Scientist: The target is an SH3 domain-containing protein from Streptomyces: MVTFGIVSAMGAAATTAGAAAADRAGVWAVEGHSFTIRAAASTSSAKLTTIGDSRAKVACTHTPCVRNDNGGSYTCWHGGPSDNDWLKVVWGNRSGWVAAACVEGGRI

The starting nanobody, numbered sequentially along its chain, is: QVQLAESGGGLVQAGGSLRLSCAASGRISDFYRMGWFRQAPGKERDFVAGIKIKNGNTYYADSVKGRFTITRDNYKNTLYLQMDSLKPEDTAVYYCKGQYLDSSGRYYLNVWGQGTLVTVSS

Structure prediction before any mutation:
């Protein structure tokens, strides 16, 4: 059963304590593609994980997601979009960054 | 929620030109970026061209550089794709995409249009 589980349950839960958890911003894979969560807003930083299932949702650290509009340049996939803006997401008990043009986003 | 609607697709002979339009139900100046993607039968949806709305910077897939041009008209709230020197390989359903912060200021949203078919005959 896939009913919109938050990826944090699989990578060690990092739920926002004390907040109303119903309205969080998050991201997920573009259908047919994957995205990588990285240690910093740069393709030269360490990969934390790669997610290819568009049903797997990753929460942003904040609502709205924190943006770095001037991070490292990226290309999402061969023949895919390029840009340099990044979003800060939760990964386990820490944070990570995803290339903003490479993900879908919304309420999770 | 902003909606996007593509138009301008059709049948065209190789070497020909076509201009696609993507009308937004709201102001395109509120988008972080907009772009065009395409999907041929049995293939994944591929990036074609994008524009970062604030600064006007454009990006193109290698397969369309020099042949396609993305532009926008803030007054008409419309994104365009001018397609020149069309090839049979450009045959696909073309989709408009936009990315923006929703009106509540809480959610980073992507919105897709319904697609418009372009067929390039040899």
């Amino acid at each position: 059963m896939v009913t919109f589980g938050i990826v944090s349950a699989m990578g060690a839960a990092a739920t926002t304590a004390g907040a109303a958890a119903a309205d969080r911003a998050g991201v997920w894979a573009v259908e047919g593609h994957s995205f990588t969560i990285r240690a910093a807003a740069s393709t030269s930083s360490a990969k934390l994980t790669t997610i290819g299932d568009s049903r797997a949702k990753v929460a942003c650290t904040h609502t709205p997601c924190v943006r770095n509009d001037n991070g490292g340049s990226y290309t999402c996939w061969h023949g895919g979009p390029s840009d340099n803006d990044w979003l800060k997401v939760v990964w386990g008990n820490r944070s990570g960054w995803v290339a903003a043009a490479c993900v879908e986003g919304g309420r999770i | 929620q902003v909606q996007l609607a593509e138009s301008g697709g059709g049948l065209v002979q190789a070497g020909g030109s076509l201009r696609l339009s993507c009308a937004a139900s709201g102001r395109i100046s509120d988008f972080y970026r907009m772009g065009w993607f395409r999907q041929a039968p049995g293939k994944e949806r591929d990036f074609v061209a994008g524009i970062k709305i604030k600064n006007g910077n454009t990006y193109y897939a290698d397969s369309v550089k020099g042949r396609f041009t993305i532009t926008r008209d803030n007054y008409k709230n419309t994104l365009y794709l001018q397609m020149d020197s069309l090839k049979p390989e450009d045959t696909a359903v073309y989709y408009c995409k936009g990315q923006y912060l929703d009106s509540s200021g809480r959610y980073y949203l992507n919105v897709w249009g319904q697609g418009t078919l372009v067929t390039v005959s040899s």

Colleague: All structures and effects on binding here are computed predictions, untested by experiment.

Scientist: What does R106->I + Y107->S do to the starting design, our first reference?

Colleague: It ranks far worse. In the reference's CDR3, R106 hydrogen-bonds to the target's D23 backbone and touches its T63, while Y107 lies against target R24, A25, G106 and R107. The mutant has no reliable modeled placement. Losing the arginine's hydrogen bond, the broad aromatic ring or both could be responsible.

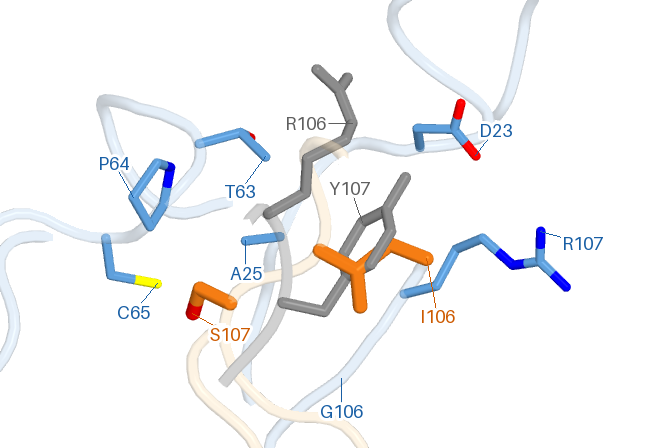
Y107->S and R106->I near target D23, A25, T63 and R107, with old side chains gray, new ones orange and target residues blue. Here and below, any dashes link polar atoms that lie close in one sampled model; a bond that most other predictions lack is treated as absent in the text.

Scientist: And G105->Y + Y107->R + Y108->L, also in CDR3?

Colleague: That comes out far behind in the prediction, again with an uncertain placement. Binder G105 only grazes target P64, but Y108 rests against target R67 and L87 and shares a backbone hydrogen bond with target G106. Removing both neighboring rings may be costly, though replacing a flexible glycine could also distort the loop.

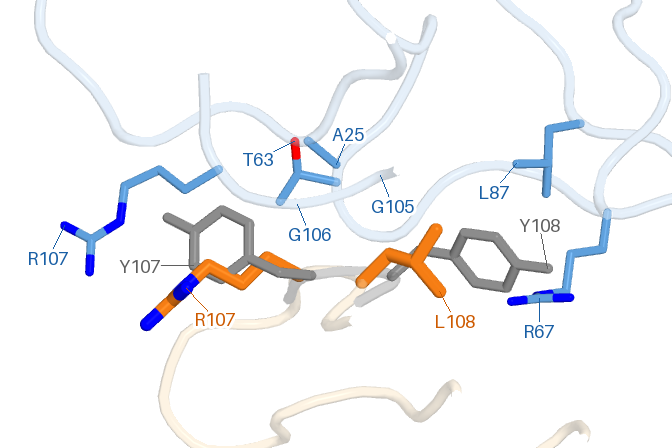
Y108->L and Y107->R near target A25, R67, L87 and R107.

Scientist: How does Y32->K + Q99->R + N110->A fare?

Colleague: It is predicted to weaken binding. In CDR1, a ring against target R67 becomes a lysine that may repel it. In CDR3, R99 trades glutamine's hydrogen bond to the target's A100 backbone for one to its V103 backbone. A110 loses asparagine's hydrogen bonds to target V103 and E104, although binder K97 gains a salt bridge to E104.

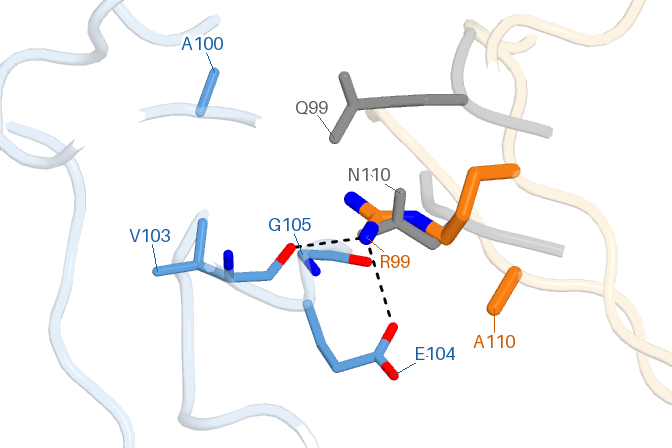
Q99->R and N110->A beside target A100, V103 and E104.

Scientist: What about Y32->F + R33->F + R106->Q?

Colleague: The design ranks worse. F32 keeps the contact with target R67, but F33, next to it in CDR1, cannot make arginine's salt bridges to target D83 and D85. Q106 still touches target T63 but loses the bond to D23. Binder K52 picks up D85, apparently without making up for these losses.

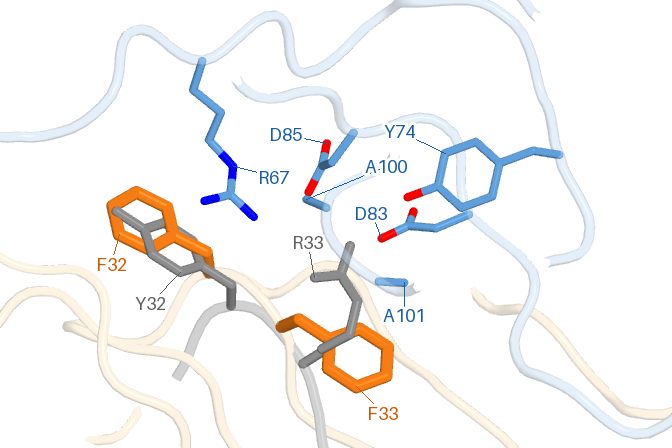
R33->F and Y32->F near target R67, D83 and D85.

Scientist: What happens with Y59->M + N110->W?

Colleague: This comes out ahead in the prediction and becomes the reference. In CDR2, Y59 only brushes the target, whereas flexible methionine settles against its P81 and S82. W110 keeps a hydrogen bond to the target's V103 backbone and spreads across L87, V103, E104 and G105. Binder K97 also gains a salt bridge to E104. The broader contact plausibly helps, but neither mutation can be credited alone.

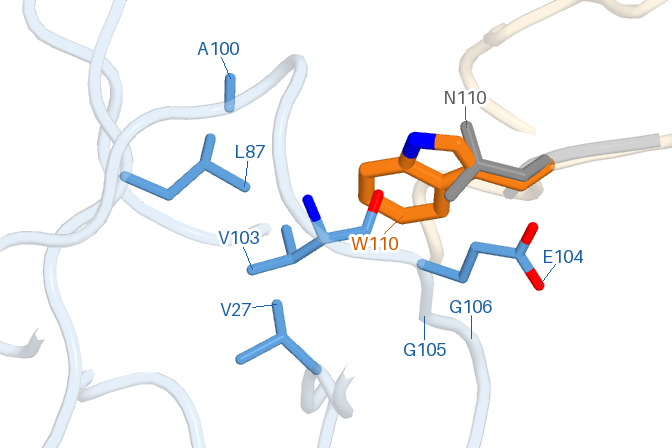
N110->W among target L87, V103, E104 and G105.

Scientist: From there, what does R33->Y + W110->N do?

Colleague: Predicted binding weakens greatly. Y33 makes no lasting contact, so the salt bridges to target D83 and D85 disappear. N110 touches only target E104, giving up tryptophan's wider coverage. Thinning two parts of the interface at once may explain the large drop.

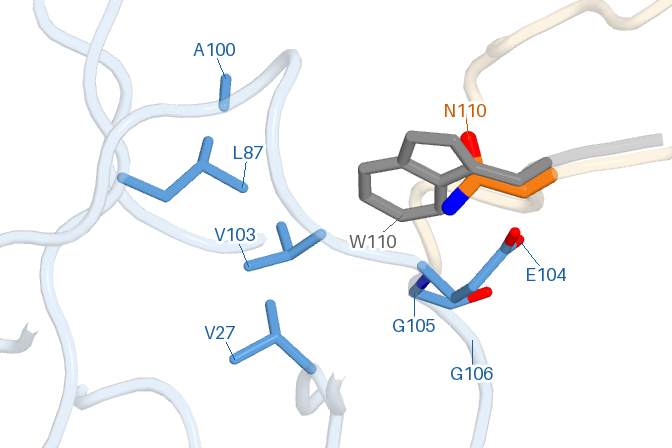
W110->N near target L87, V103, E104 and G105.

Scientist: And R33->Y + Y108->W?

Colleague: It also ranks far worse. Y33 again loses arginine's salt bridges. W108 keeps the contact with target R67 and the backbone bond to target G106, but exchanges tyrosine's packing against P64 and C65 for a hydrogen bond to the C65 backbone. I suspect the lost charge pairing, though the bulkier ring may contribute.

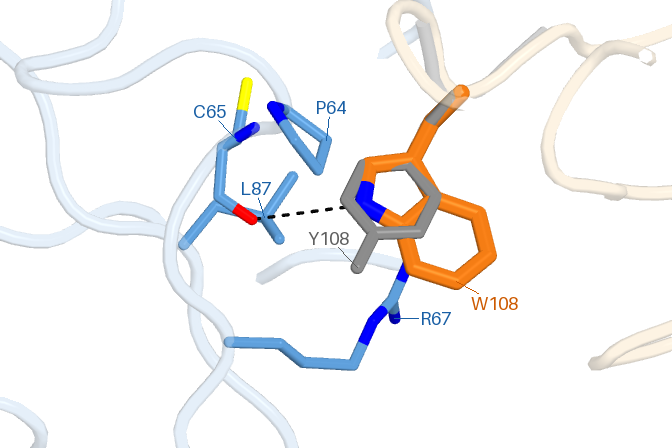
Y108->W beside target P64, C65 and R67.

Scientist: How about M59->Y + S104->N + W110->N?

Colleague: That falls behind in the prediction. Binder position 104 in CDR3 has no stable contact before or after. Y59 touches target S82 but loses P81. N110 hydrogen-bonds to the backbone at target V103 and G105 but no longer reaches L87. Both reversions shrink the nonpolar contact, which may account for the decline.

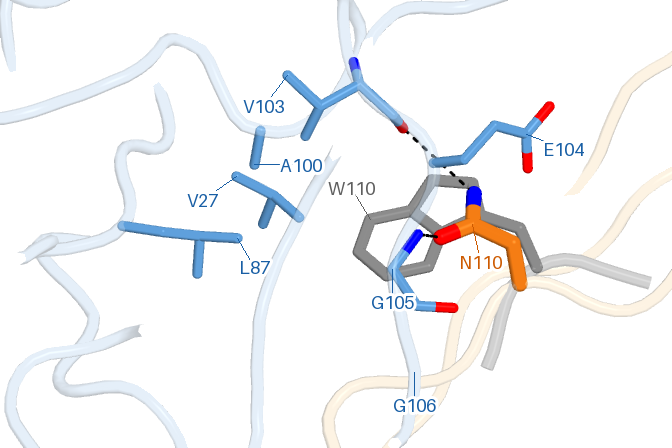
W110->N beside target L87, V103 and G105.

Scientist: What comes of Q99->P + Y107->W?

Colleague: A much worse ranking. Q99 makes only glancing contacts in this reference, and proline makes none that last, while possibly constraining the CDR3 backbone. W107 covers much the same patch as tyrosine but loses the hydrogen bond to target D23 and the contact with target G106. A larger ring need not fit better, though proline could share the blame.

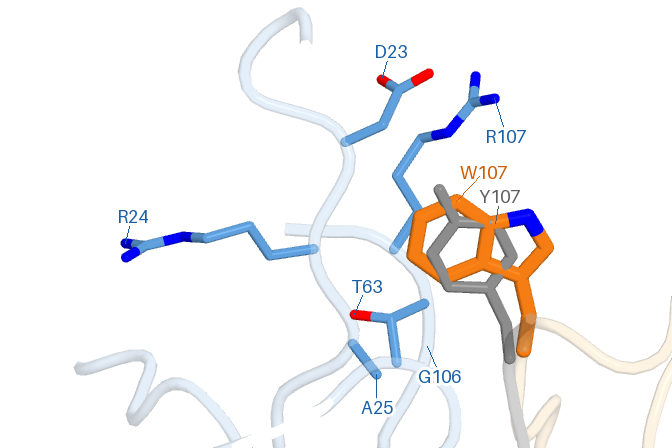
Y107->W against target D23, R24, A25, T63 and R107.

Scientist: What is the effect of G105->R + L109->F in CDR3?

Colleague: The pair is predicted to weaken binding. R105 only skims target P64, as glycine does. F109 makes firmer contact with target G106 than leucine, but binder Y107 loses its hydrogen bond to target D23. The added bulk may unsettle the loop for little return.

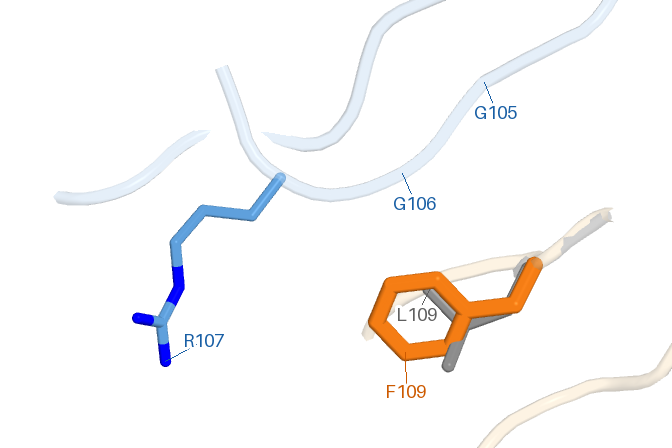
L109->F near target G105, G106 and R107.

Scientist: And M59->Y + L109->V + W110->D?

Colleague: It ranks better and becomes the reference. Y59 now rests against target S82 and D83 and hydrogen-bonds to N84. V109 makes no lasting contact, and D110 gives up tryptophan's packing while putting a negative charge near target E104. Elsewhere, binder framework residues E44 and F47 gain hydrogen bonds to target H33 and G79, and binder Q99 gains one to R67. These may offset the losses, but the local contacts don't readily explain the improvement.

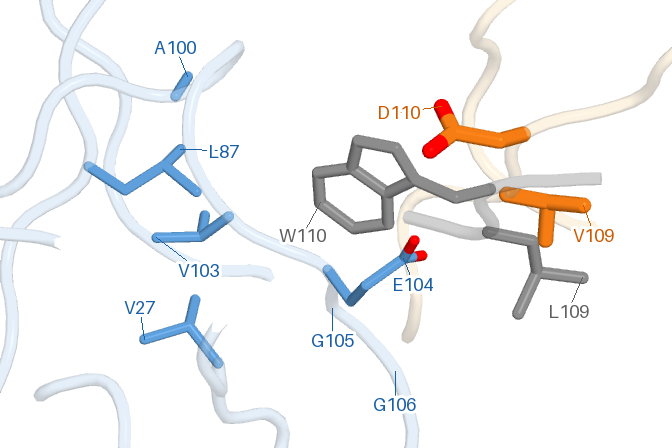
W110->D and L109->V near target V103, E104, G105 and G106.

Scientist: What does D30->N + Y32->R + Y108->W do to that reference?

Colleague: It comes out behind in the prediction. Position 30 in CDR1 has no stable contact either way. R32 forms salt bridges to target D69 and D85 but sits close to the positive R67. W108 keeps R67 while losing target P64 and C65. The binder also shifts, and its E44, F47 and K52 lose hydrogen bonds, so the new salt bridges may come at the expense of overall fit.

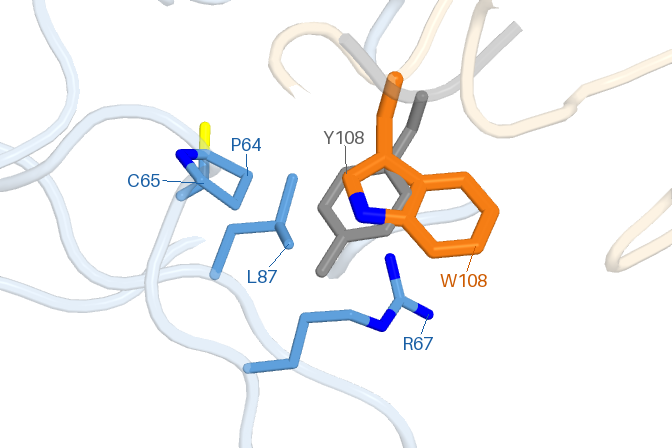
Y108->W near target P64, C65 and R67.

Scientist: How does Y59->P + R106->F + Y107->F compare?

Colleague: It ranks far worse. P59 keeps only target S82, losing D83 and the hydrogen bond to N84. F106 and F107 actually reach more of the target than their predecessors, but binder Y108 loses target P64 and C65. Proline may strain the CDR2 backbone, or the phenylalanines may suit this partly polar surface poorly.

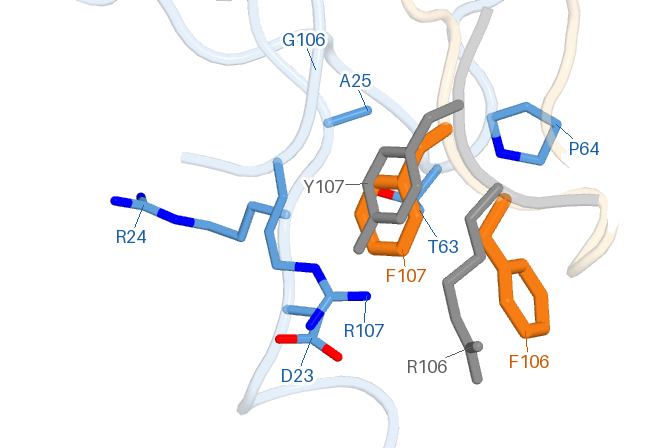
Y107->F and R106->F beside target D23, A25, T63, P64 and R107.

Scientist: And Y59->H + Y107->N?

Colleague: Predicted binding is far weaker. The model cannot place the binder reliably, so the new contacts are unknown. Asparagine is too small to cover target A25, G106 and R107 as tyrosine does. Every design that replaces Y107 has dropped sharply, which points to that position, although each carries another mutation.

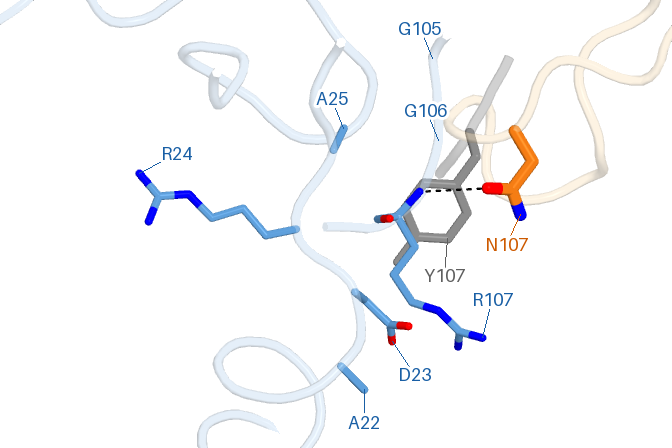
Y107->N near target A25, G106 and R107.

Scientist: What about I28->L + R33->Y + Y108->E?

Colleague: It ranks about the same, and the reference stays. Position 28 in CDR1 makes no lasting contact. Y33 loses the salt bridges but keeps target A101. E108 loses target P64 and R67, yet holds C65 and adds a backbone bond to target G106. Binder K52 switches its salt bridge from target D83 to D85, and binder K54 gains one to D69. That may compensate, so R33 is not indispensable in every setting.

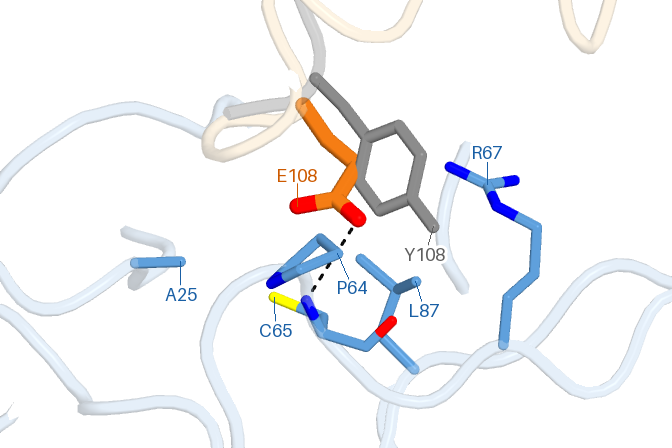
Y108->E beside target P64, C65 and R67.

Scientist: What happens with R33->E + Y59->L + Y108->F?

Colleague: The design lands far behind in the prediction. E33 pairs with target R67 but faces the acidic D83 and D85, probably turning attraction into repulsion. L59 loses the hydrogen bond to target N84. F108 keeps tyrosine's packing but loses its bond to the target's C65 backbone, and binder Y32 loses contact with R67.

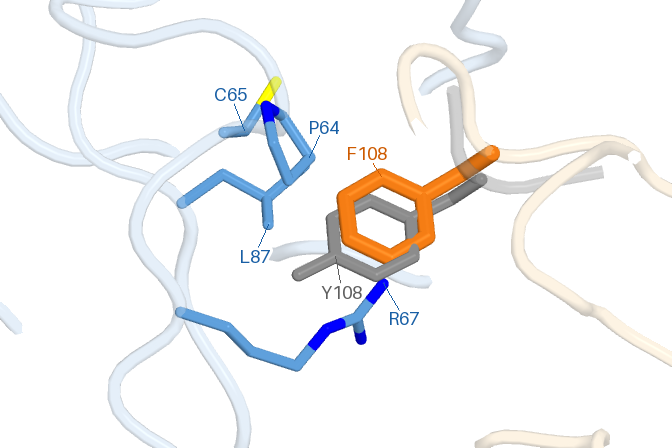
Y108->F against target P64, C65 and R67.

Scientist: And Y32->V + Y59->H + D110->N?

Colleague: This is predicted to strengthen binding, and it becomes the reference. The smaller V32 still touches target R67. H59 gives up the hydrogen bond to target N84 for one to the S82 backbone. N110 removes the negative charge beside target E104 and hydrogen-bonds to both E104 and the V103 backbone. That relief plausibly helps, though the mutations are not separated. H59's success here also supports suspecting Y107->N in the earlier pairing.

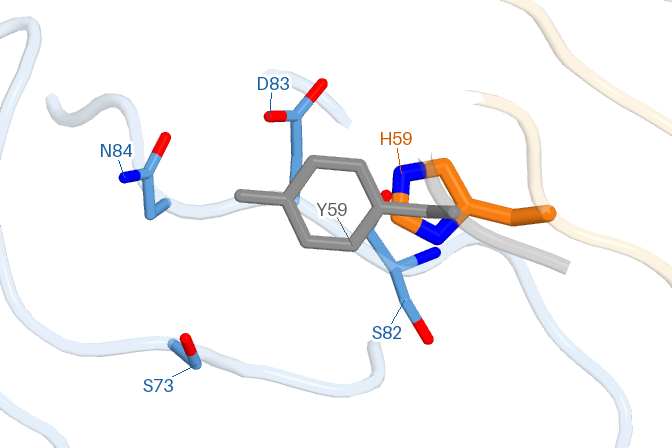
Y59->H near target S82, D83 and N84.

Scientist: Which design is best overall?

Colleague: That last one. It ranks far better than the start and has a confidently predicted interface. Its net mutations are Y32->V + Y59->H + L109->V, with position 110 back to asparagine: QVQLAESGGGLVQAGGSLRLSCAASGRISDFVRMGWFRQAPGKERDFVAGIKIKNGNTHYADSVKGRFTITRDNYKNTLYLQMDSLKPEDTAVYYCKGQYLDSSGRYYVNVWGQGTLVTVSS

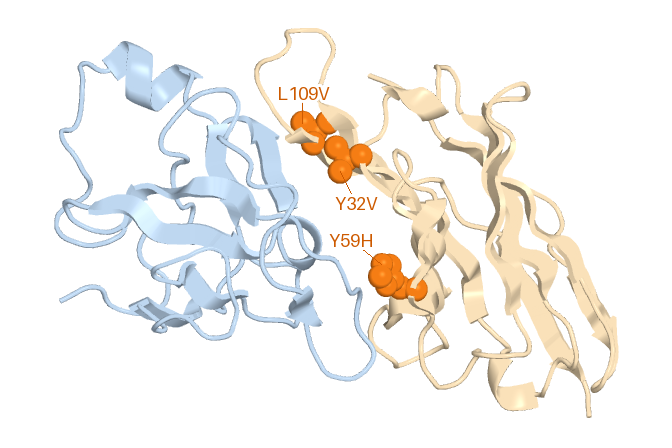
The final complex, with the target pale blue, the binder pale orange and side chains that differ from the start as orange spheres.

Scientist: So what does this target want from a binder?

Colleague: The predictions favor a CDR3 with tyrosine at 107, covering target A25, G106 and R107, and arginine at 106, reaching D23 and T63. Binder Y108 supplies contact with target R67 and a backbone bond to G106, although glutamate is tolerated in one combination. Around target A100, V103 and E104, the best design uses Q99 and N110 for hydrogen bonds and K97 for a salt bridge. Tryptophan and aspartate at 110 also appear in improved designs, so that position seems adaptable.

The target's acidic D83 and D85 favor positive partners, here binder R33 and K52. Binder position 32 does well with an uncharged side chain against target R67, and 59 with histidine, tyrosine or methionine beside target S82. Framework F47 adds contact with target G80 and P81.

The predictions argue against replacing Y107, even with another aromatic residue, and against a positive charge at 32, a negative charge at 33 or proline at 59 or 99. All of this is inferred from mutations made in combination.